# Fitting a nanobody to a FeoA domain

The surface this nanobody covers on its target, a FeoA domain-containing protein from Proteinivoraceae, has two adjoining parts. A helix and the loop after it present mostly nonpolar side chains, while a neighbouring strand offers backbone groups for hydrogen bonding.

Target sequence: MFLSDCKRGDKVEIVDITDNWGRTVVIPFGIVKGSKVICQAVIPNGPVVIKKGQGTIALGYPLASKILVKRRWG

Starting nanobody: QVKLEESGGGSVQTGGSLRLTCAASGRGFIITGMGWFRQAPGKEREFVSGINFLLNITGYADSVKGRFTISRDNAKNTVDLQMNSLKPEDTAIYYCAAVAARYSGGILYISMYWGQGTQVTVSS

Predicted complex (target, then binder):
Amino acid sequence: MFLSDCKRGDKVEIVDITDNWGRTVVIPFGIVKGSKVICQAVIPNGPVVIKKGQGTIALGYPLASKILVKRRWG
Amino acid sequence: QVKLEESGGGSVQTGGSLRLTCAASGRGFIITGMGWFRQAPGKEREFVSGINFLLNITGYADSVKGRFTISRDNAKNTVDLQMNSLKPEDTAIYYCAAVAARYSGGILYISMYWGQGTQVTVSS
């Protein structure tokens, strides 16, 4: 599923970023394959707010819709 | 909020050159990267070239390596794409793209923005 498909409270792991440019530009913010994040808010067709470590990041829909994730139980 | 303006498109013959320019602006935003995508009729938009401003990393699609050069003005949010040895298959609408970040209210907002596109046509 894409990060844009998450629901509040979902624990997810980034599987792939399907846009090469998008992958490159989010790396400095720690958004890479294997990153574990919690979806804190999802605005329909809008930003996805995630928590990664102690940081809170809002990803606009153009980026969030290109990030593949899998649900985590841990 | 983030505006992109492309220029420099046009028509050339095979083997010719064109230089595209893009300027990004956005109040309260920091532009963290800029690049170029292209879309030919009936095809999906594809990555051409880009610069990550934070890591100072430059990338090219395999189909343009050695022929296209992307550069930025260190003092400005502008990038240029020098396109040499142009081929008919380079014909497309070329779109400038930017990644911009804004920190507000304890939240780091990051998104990607697109220009309106500029036509490049390479004739035989």

Residues are numbered sequentially along each chain, not by an antibody convention. At the outset, the binder's framework residues F37 and F47 join V99 and M112 of its third binding loop, CDR3, around target W21. CDR2 meets target T24, P28 and F29, and CDR3 residues 107 to 110 run along the target strand from T56 to L59.

All structures and binding changes here come from computational prediction rather than laboratory measurement. Each mutant is made from, and compared with, the parent sequence, meaning the best design so far.

## 1. G50A/L55T/I110F

With G50A/L55T/I110F, the binder is predicted to grip the target about as well as before. In CDR2, the added methyl group of A50 reaches target W21 and T24, but the shorter T55 lets go of target P28. In CDR3, F110 keeps the backbone hydrogen bonds to target A58 and G60 while losing target L63. Gains and losses may cancel, or each may matter little. The parent sequence is retained.

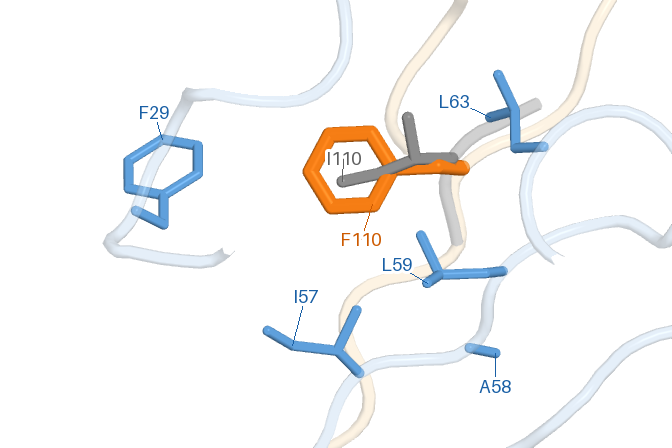
I110F beside target F29, I57, A58, L59 and L63, with the old side chain gray, the new one orange and target residues blue. Only one of the repeated predictions is pictured each time, with dashes for its possible hydrogen bonds; some don't hold up in repeat predictions, and the text doesn't count them.

## 2. I51Y

The binder bearing I51Y performs like the parent sequence in the prediction. Isoleucine and tyrosine at this CDR2 position both only graze target W21, so the larger ring adds no real packing. The mutation is not kept.

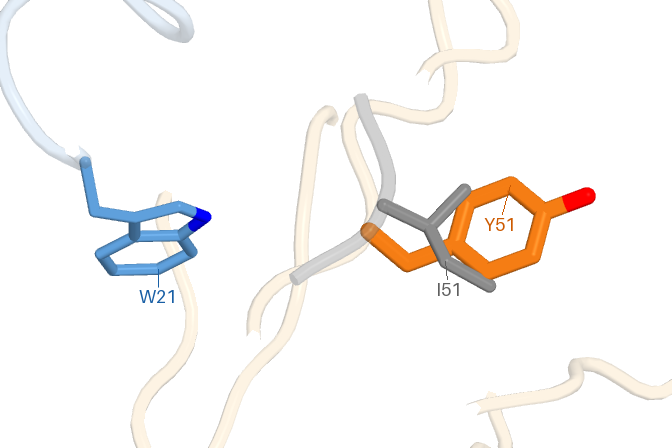
I51Y shown with target W21.

## 3. G50Y/N52I/Y109N

Against the parent sequence, G50Y/N52I/Y109N likely ties on predicted binding. In CDR2, Y50 lies against target W21 and T24, and I52 trades a hydrogen bond to the target T24 backbone for nonpolar contact with T24 and V25. Meanwhile, N109 in CDR3 gives up the tyrosine's packing, and binder L54 leaves target P28 and F29. Better coverage of the helix may offset these losses. The parent sequence stays.

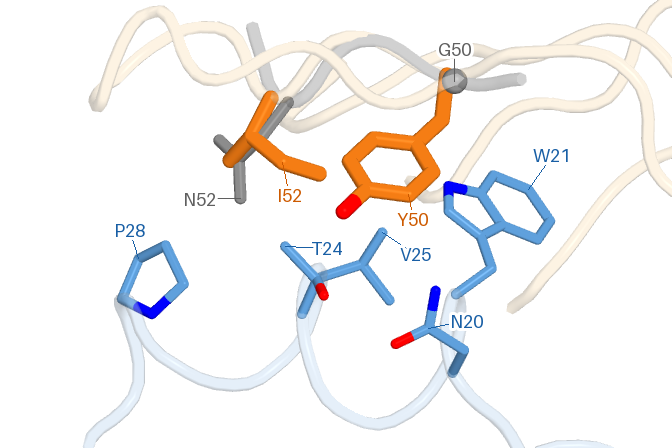
N52I and G50Y with target N20, W21, T24, V25 and P28.

## 4. L55H

The modelled interface after L55H is plausibly as stable as before. Leucine at this CDR2 position rests on target P28, whereas the more polar histidine only brushes it, and binder L54 loses target F29. These contacts appear dispensable in this setting, but the mutation brings no gain and is dropped.

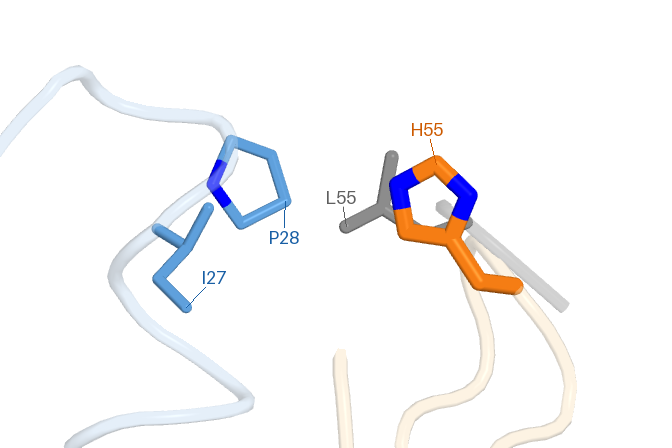
L55H near target I27 and P28.

## 5. L54M

L54M yields a binder expected to be equivalent to the parent sequence. Methionine covers target P28 and F29 as leucine does, suggesting that either nonpolar side chain suits this part of CDR2. Leucine remains.

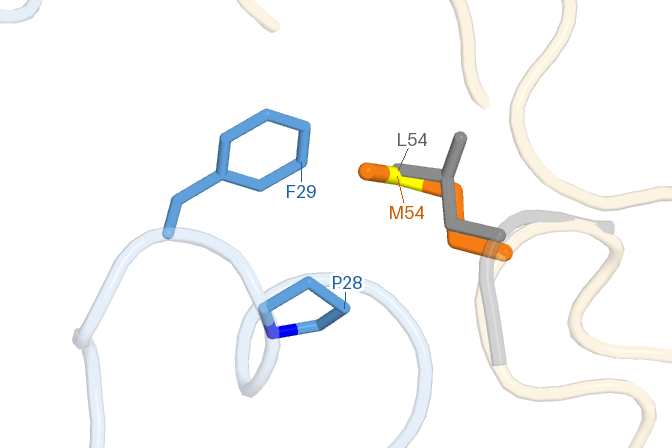
L54M with target P28 and F29.

## 6. S111Q

With S111Q, the binder's computed grip is about the same. Serine in this CDR3 position skims target G60, P62 and L63, and glutamine skims only G60. The adjacent binder M112 picks up target P62 without evident benefit, and the mutation is set aside.

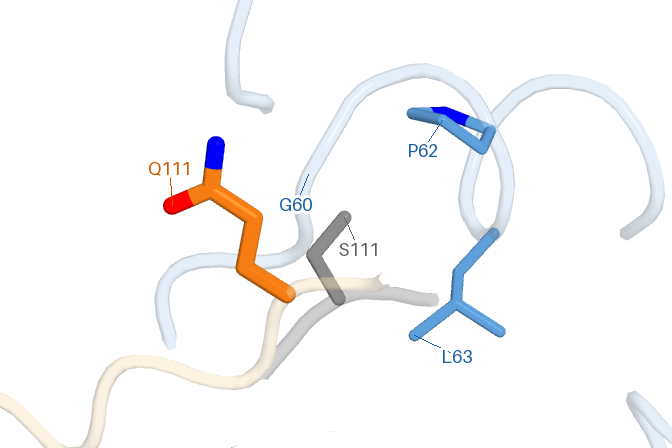
S111Q near target G60, P62 and L63.

## 7. Y109N

The binder bearing Y109N is predicted to underperform the parent sequence. The CDR3 tyrosine spreads over target P47, A58 and G60, an area that a small polar amide probably cannot cover. The mutant cannot be placed reliably on the target, so its contacts are unknown. The same mutation is part of the tie in mutant 3, where the CDR2 changes may compensate for it. Y109 is retained.

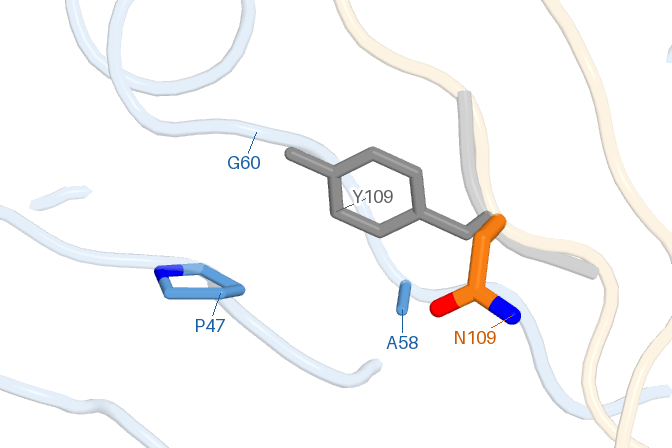
The Y109N site with target P47, A58 and G60.

## 8. G33F

Against the parent sequence, G33F likely wins on predicted binding, and by a wide margin. Glycine in CDR1 has no side chain and scarcely reaches target W21, while phenylalanine settles against target V25. Burying more of the nonpolar helix face is a reasonable explanation, even though binder V99 loses target W21 and binder M112 shifts from target L63 to P62. G33F enters the parent sequence.

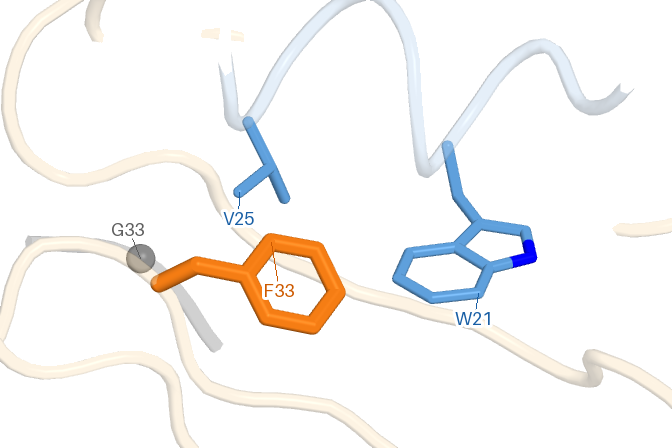
G33F with target W21 and V25.

## 9. I107H

The modelled interface after I107H is plausibly far less stable. Isoleucine in CDR3 sits on target T56 and A58, just where binder L108 forms backbone hydrogen bonds with the strand. A flat, polar imidazole may fit poorly here and disturb that pairing, although there is no dependable model of the mutant complex to show it. The mutation is rejected.

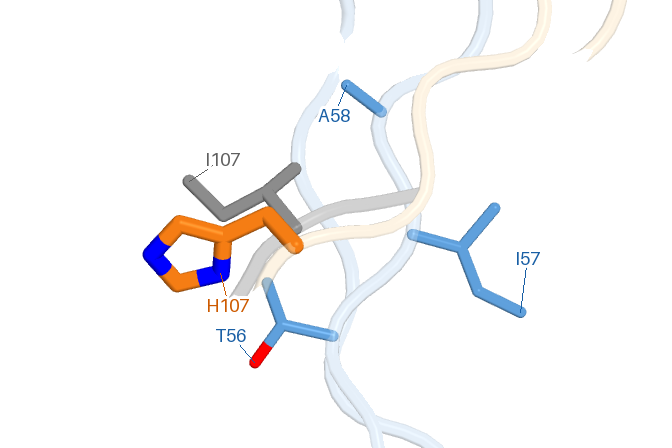
The I107H site with target T56, I57 and A58.

## 10. I107L

I107L yields what is predicted to be a looser binder. Leucine still meets target T56 and A58, binder Y109 gains target P47, and binder M112 moves from target P62 back to L63. These contacts do not explain the decline. One possibility is that isoleucine, which branches at its beta carbon, better supports an extended backbone beside the target strand. I107 stays.

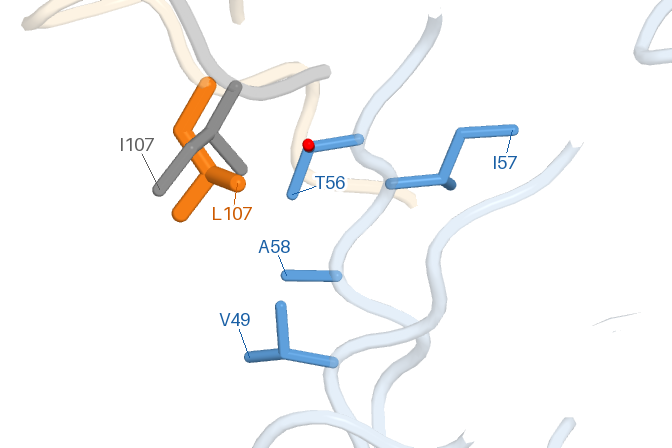
I107L with target V49, T56, I57 and A58.

## 11. N52Y

With N52Y, the binder is predicted to grip the target far better. The CDR2 asparagine makes a hydrogen bond to the backbone of target T24, and tyrosine replaces it with packing across target W21, T24 and V25. Binder T32 also gains target F29, while binder I110 loses target L63. Broad aromatic contact with the helix seems to be worth more here than the polar bond. N52Y joins G33F in the parent sequence.

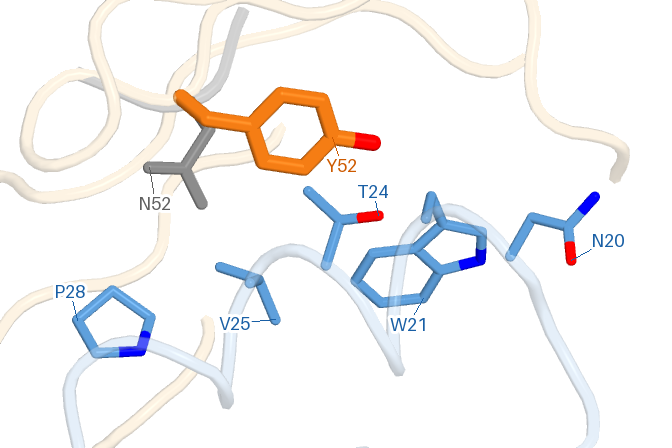
N52Y with target N20, W21, T24, V25 and P28.

## 12. I57K

The binder bearing I57K is computed to perform like the parent sequence. Binder I57, in CDR2, makes only glancing contact with target T24, and lysine finds no lasting partner on the target. Its charge probably remains in solvent. This mutant is not carried forward.

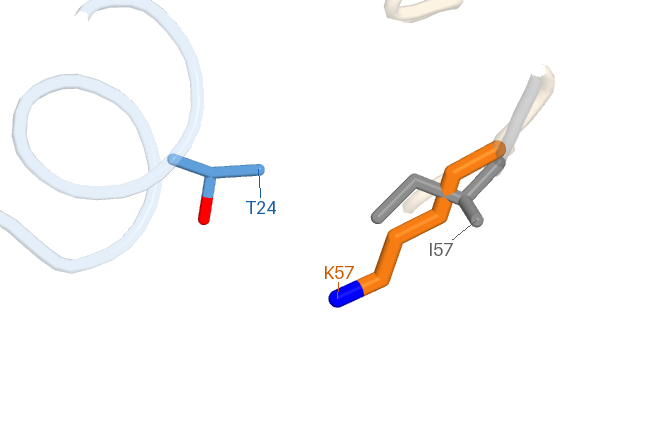
Binder mutation I57K with target T24.

## 13. F33A/I57K/S111E

Against the parent sequence, F33A/I57K/S111E likely wins on predicted binding. In CDR1, A33 contacts target W21 where phenylalanine contacted V25, and binder V99 regains target W21. Neither K57 nor E111 of the binder engages the target steadily.

With binder Y52 now covering target V25, a small residue at position 33 may let the loops close around target W21 more comfortably. However, only I57K has been tested alone, with a neutral result, so the gain cannot be assigned to one mutation. All three pass into the parent sequence.

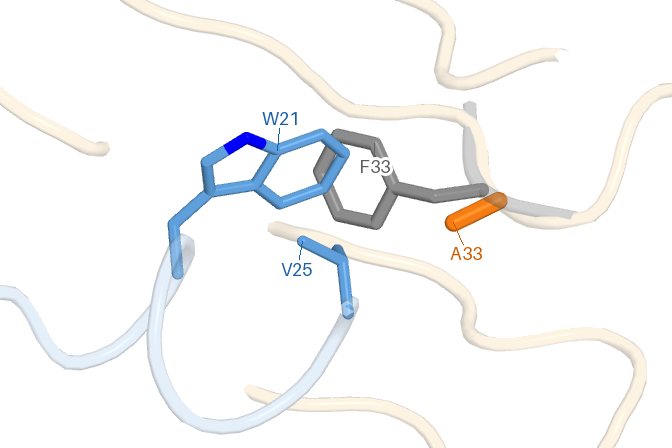
F33A with target W21 and V25.

## 14. L55F

The modelled interface after L55F is plausibly less stable. The CDR2 leucine now lies against target I27 and P28. Phenylalanine keeps both and adds target T24, but binder L54 loses target F29. That loss is tolerated in mutants 3 and 4, so it is an incomplete explanation, and the bulky ring may also crowd a loop that now holds Y52. L55 is kept.

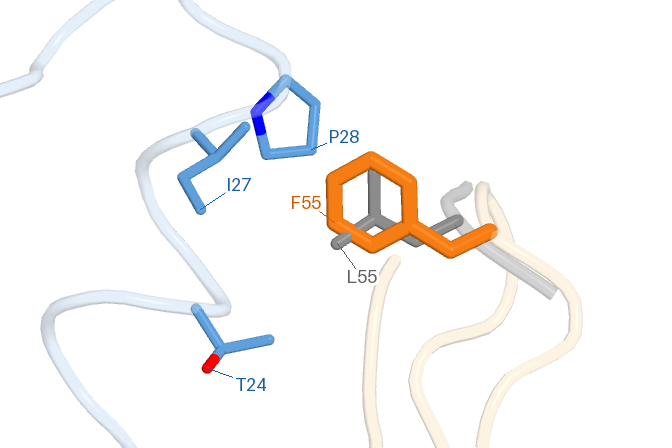
L55F with target T24, I27 and P28.

## 15. G50E/Y52S/L108A

G50E/Y52S/L108A yields a binder expected to be much looser. In CDR2, E50 meets target W21 and T24 and hydrogen bonds to the latter, but it brings a charge to a largely nonpolar patch. S52 gives up the tyrosine's coverage of the helix. In CDR3, A108 preserves the backbone bonds to target T56 and A58 but no longer reaches target F29.

Binder T32, F47 and I110 also lose target F29, W21 and I57, respectively. Widespread loss of packing probably accounts for the result, though the three effects cannot be separated. The parent sequence stands.

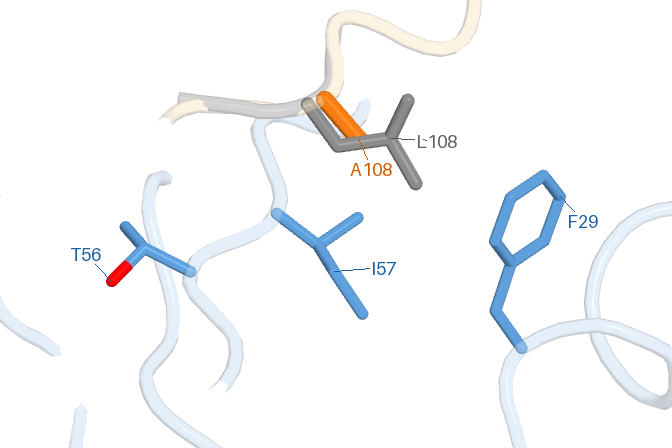
L108A with target F29, T56 and I57.

## 16. I107N

With I107N, the binder is predicted to grip the target less well. Isoleucine's packing on target T56 and A58 gives way to marginal contact with target V49 and T56. A polar amide appears to be a poor substitute for a branched hydrocarbon in this part of CDR3, and I107 is retained.

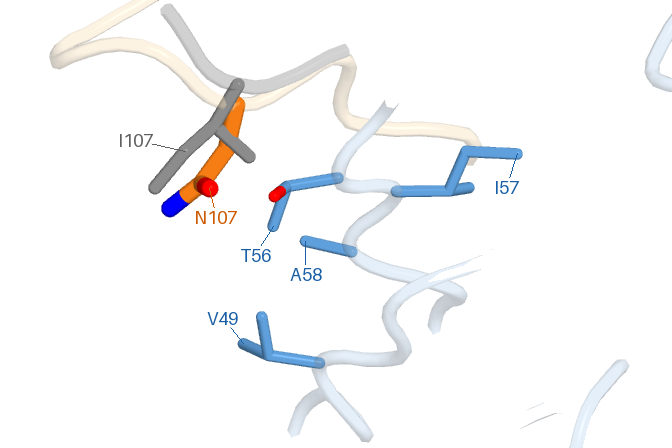
I107N with target V49, T56, I57 and A58.

## The resulting design

The best design is mutant 13, which differs from the start by G33A/N52Y/I57K/S111E and is predicted to bind far better.

Final sequence: QVKLEESGGGSVQTGGSLRLTCAASGRGFIITAMGWFRQAPGKEREFVSGIYFLLNKTGYADSVKGRFTISRDNAKNTVDLQMNSLKPEDTAIYYCAAVAARYSGGILYIEMYWGQGTQVTVSS

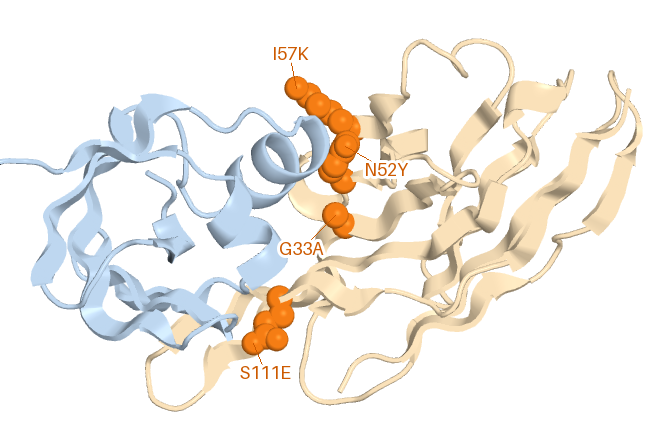
The final complex, with the target pale blue, the binder pale orange and side chains that differ from the start as orange spheres.

## What this target wants from a binder

On the helix, the predictions favor close nonpolar coverage of target W21, T24 and V25. An aromatic binder residue, Y52, spans all three, while binder A33, F37, F47, V99 and M112 surround the tryptophan. The preferred size at binder position 33 may depend on its neighbours: phenylalanine improves on glycine alongside N52, yet the best design pairs alanine with Y52. Nearby, binder leucines 54 and 55 cover target I27, P28 and F29.

Along the strand, the favored designs pair the backbone of binder L108 and I110 with target T56, A58 and G60, and both nonpolar side chains reach target F29. Binder position 107 prefers isoleucine to histidine, asparagine and even leucine, and position 109 prefers tyrosine to asparagine. Binder positions 57 and 111 have little contact with the target and accept charge.

The predictions argue against polar replacements at binder positions 107 and 109, against phenylalanine at 55, and against combining a charge at 50 with small side chains at 52 and 108. They favor keeping the CDR3 strand pairing intact while filling the space over the helix with nonpolar and aromatic side chains that fit one another.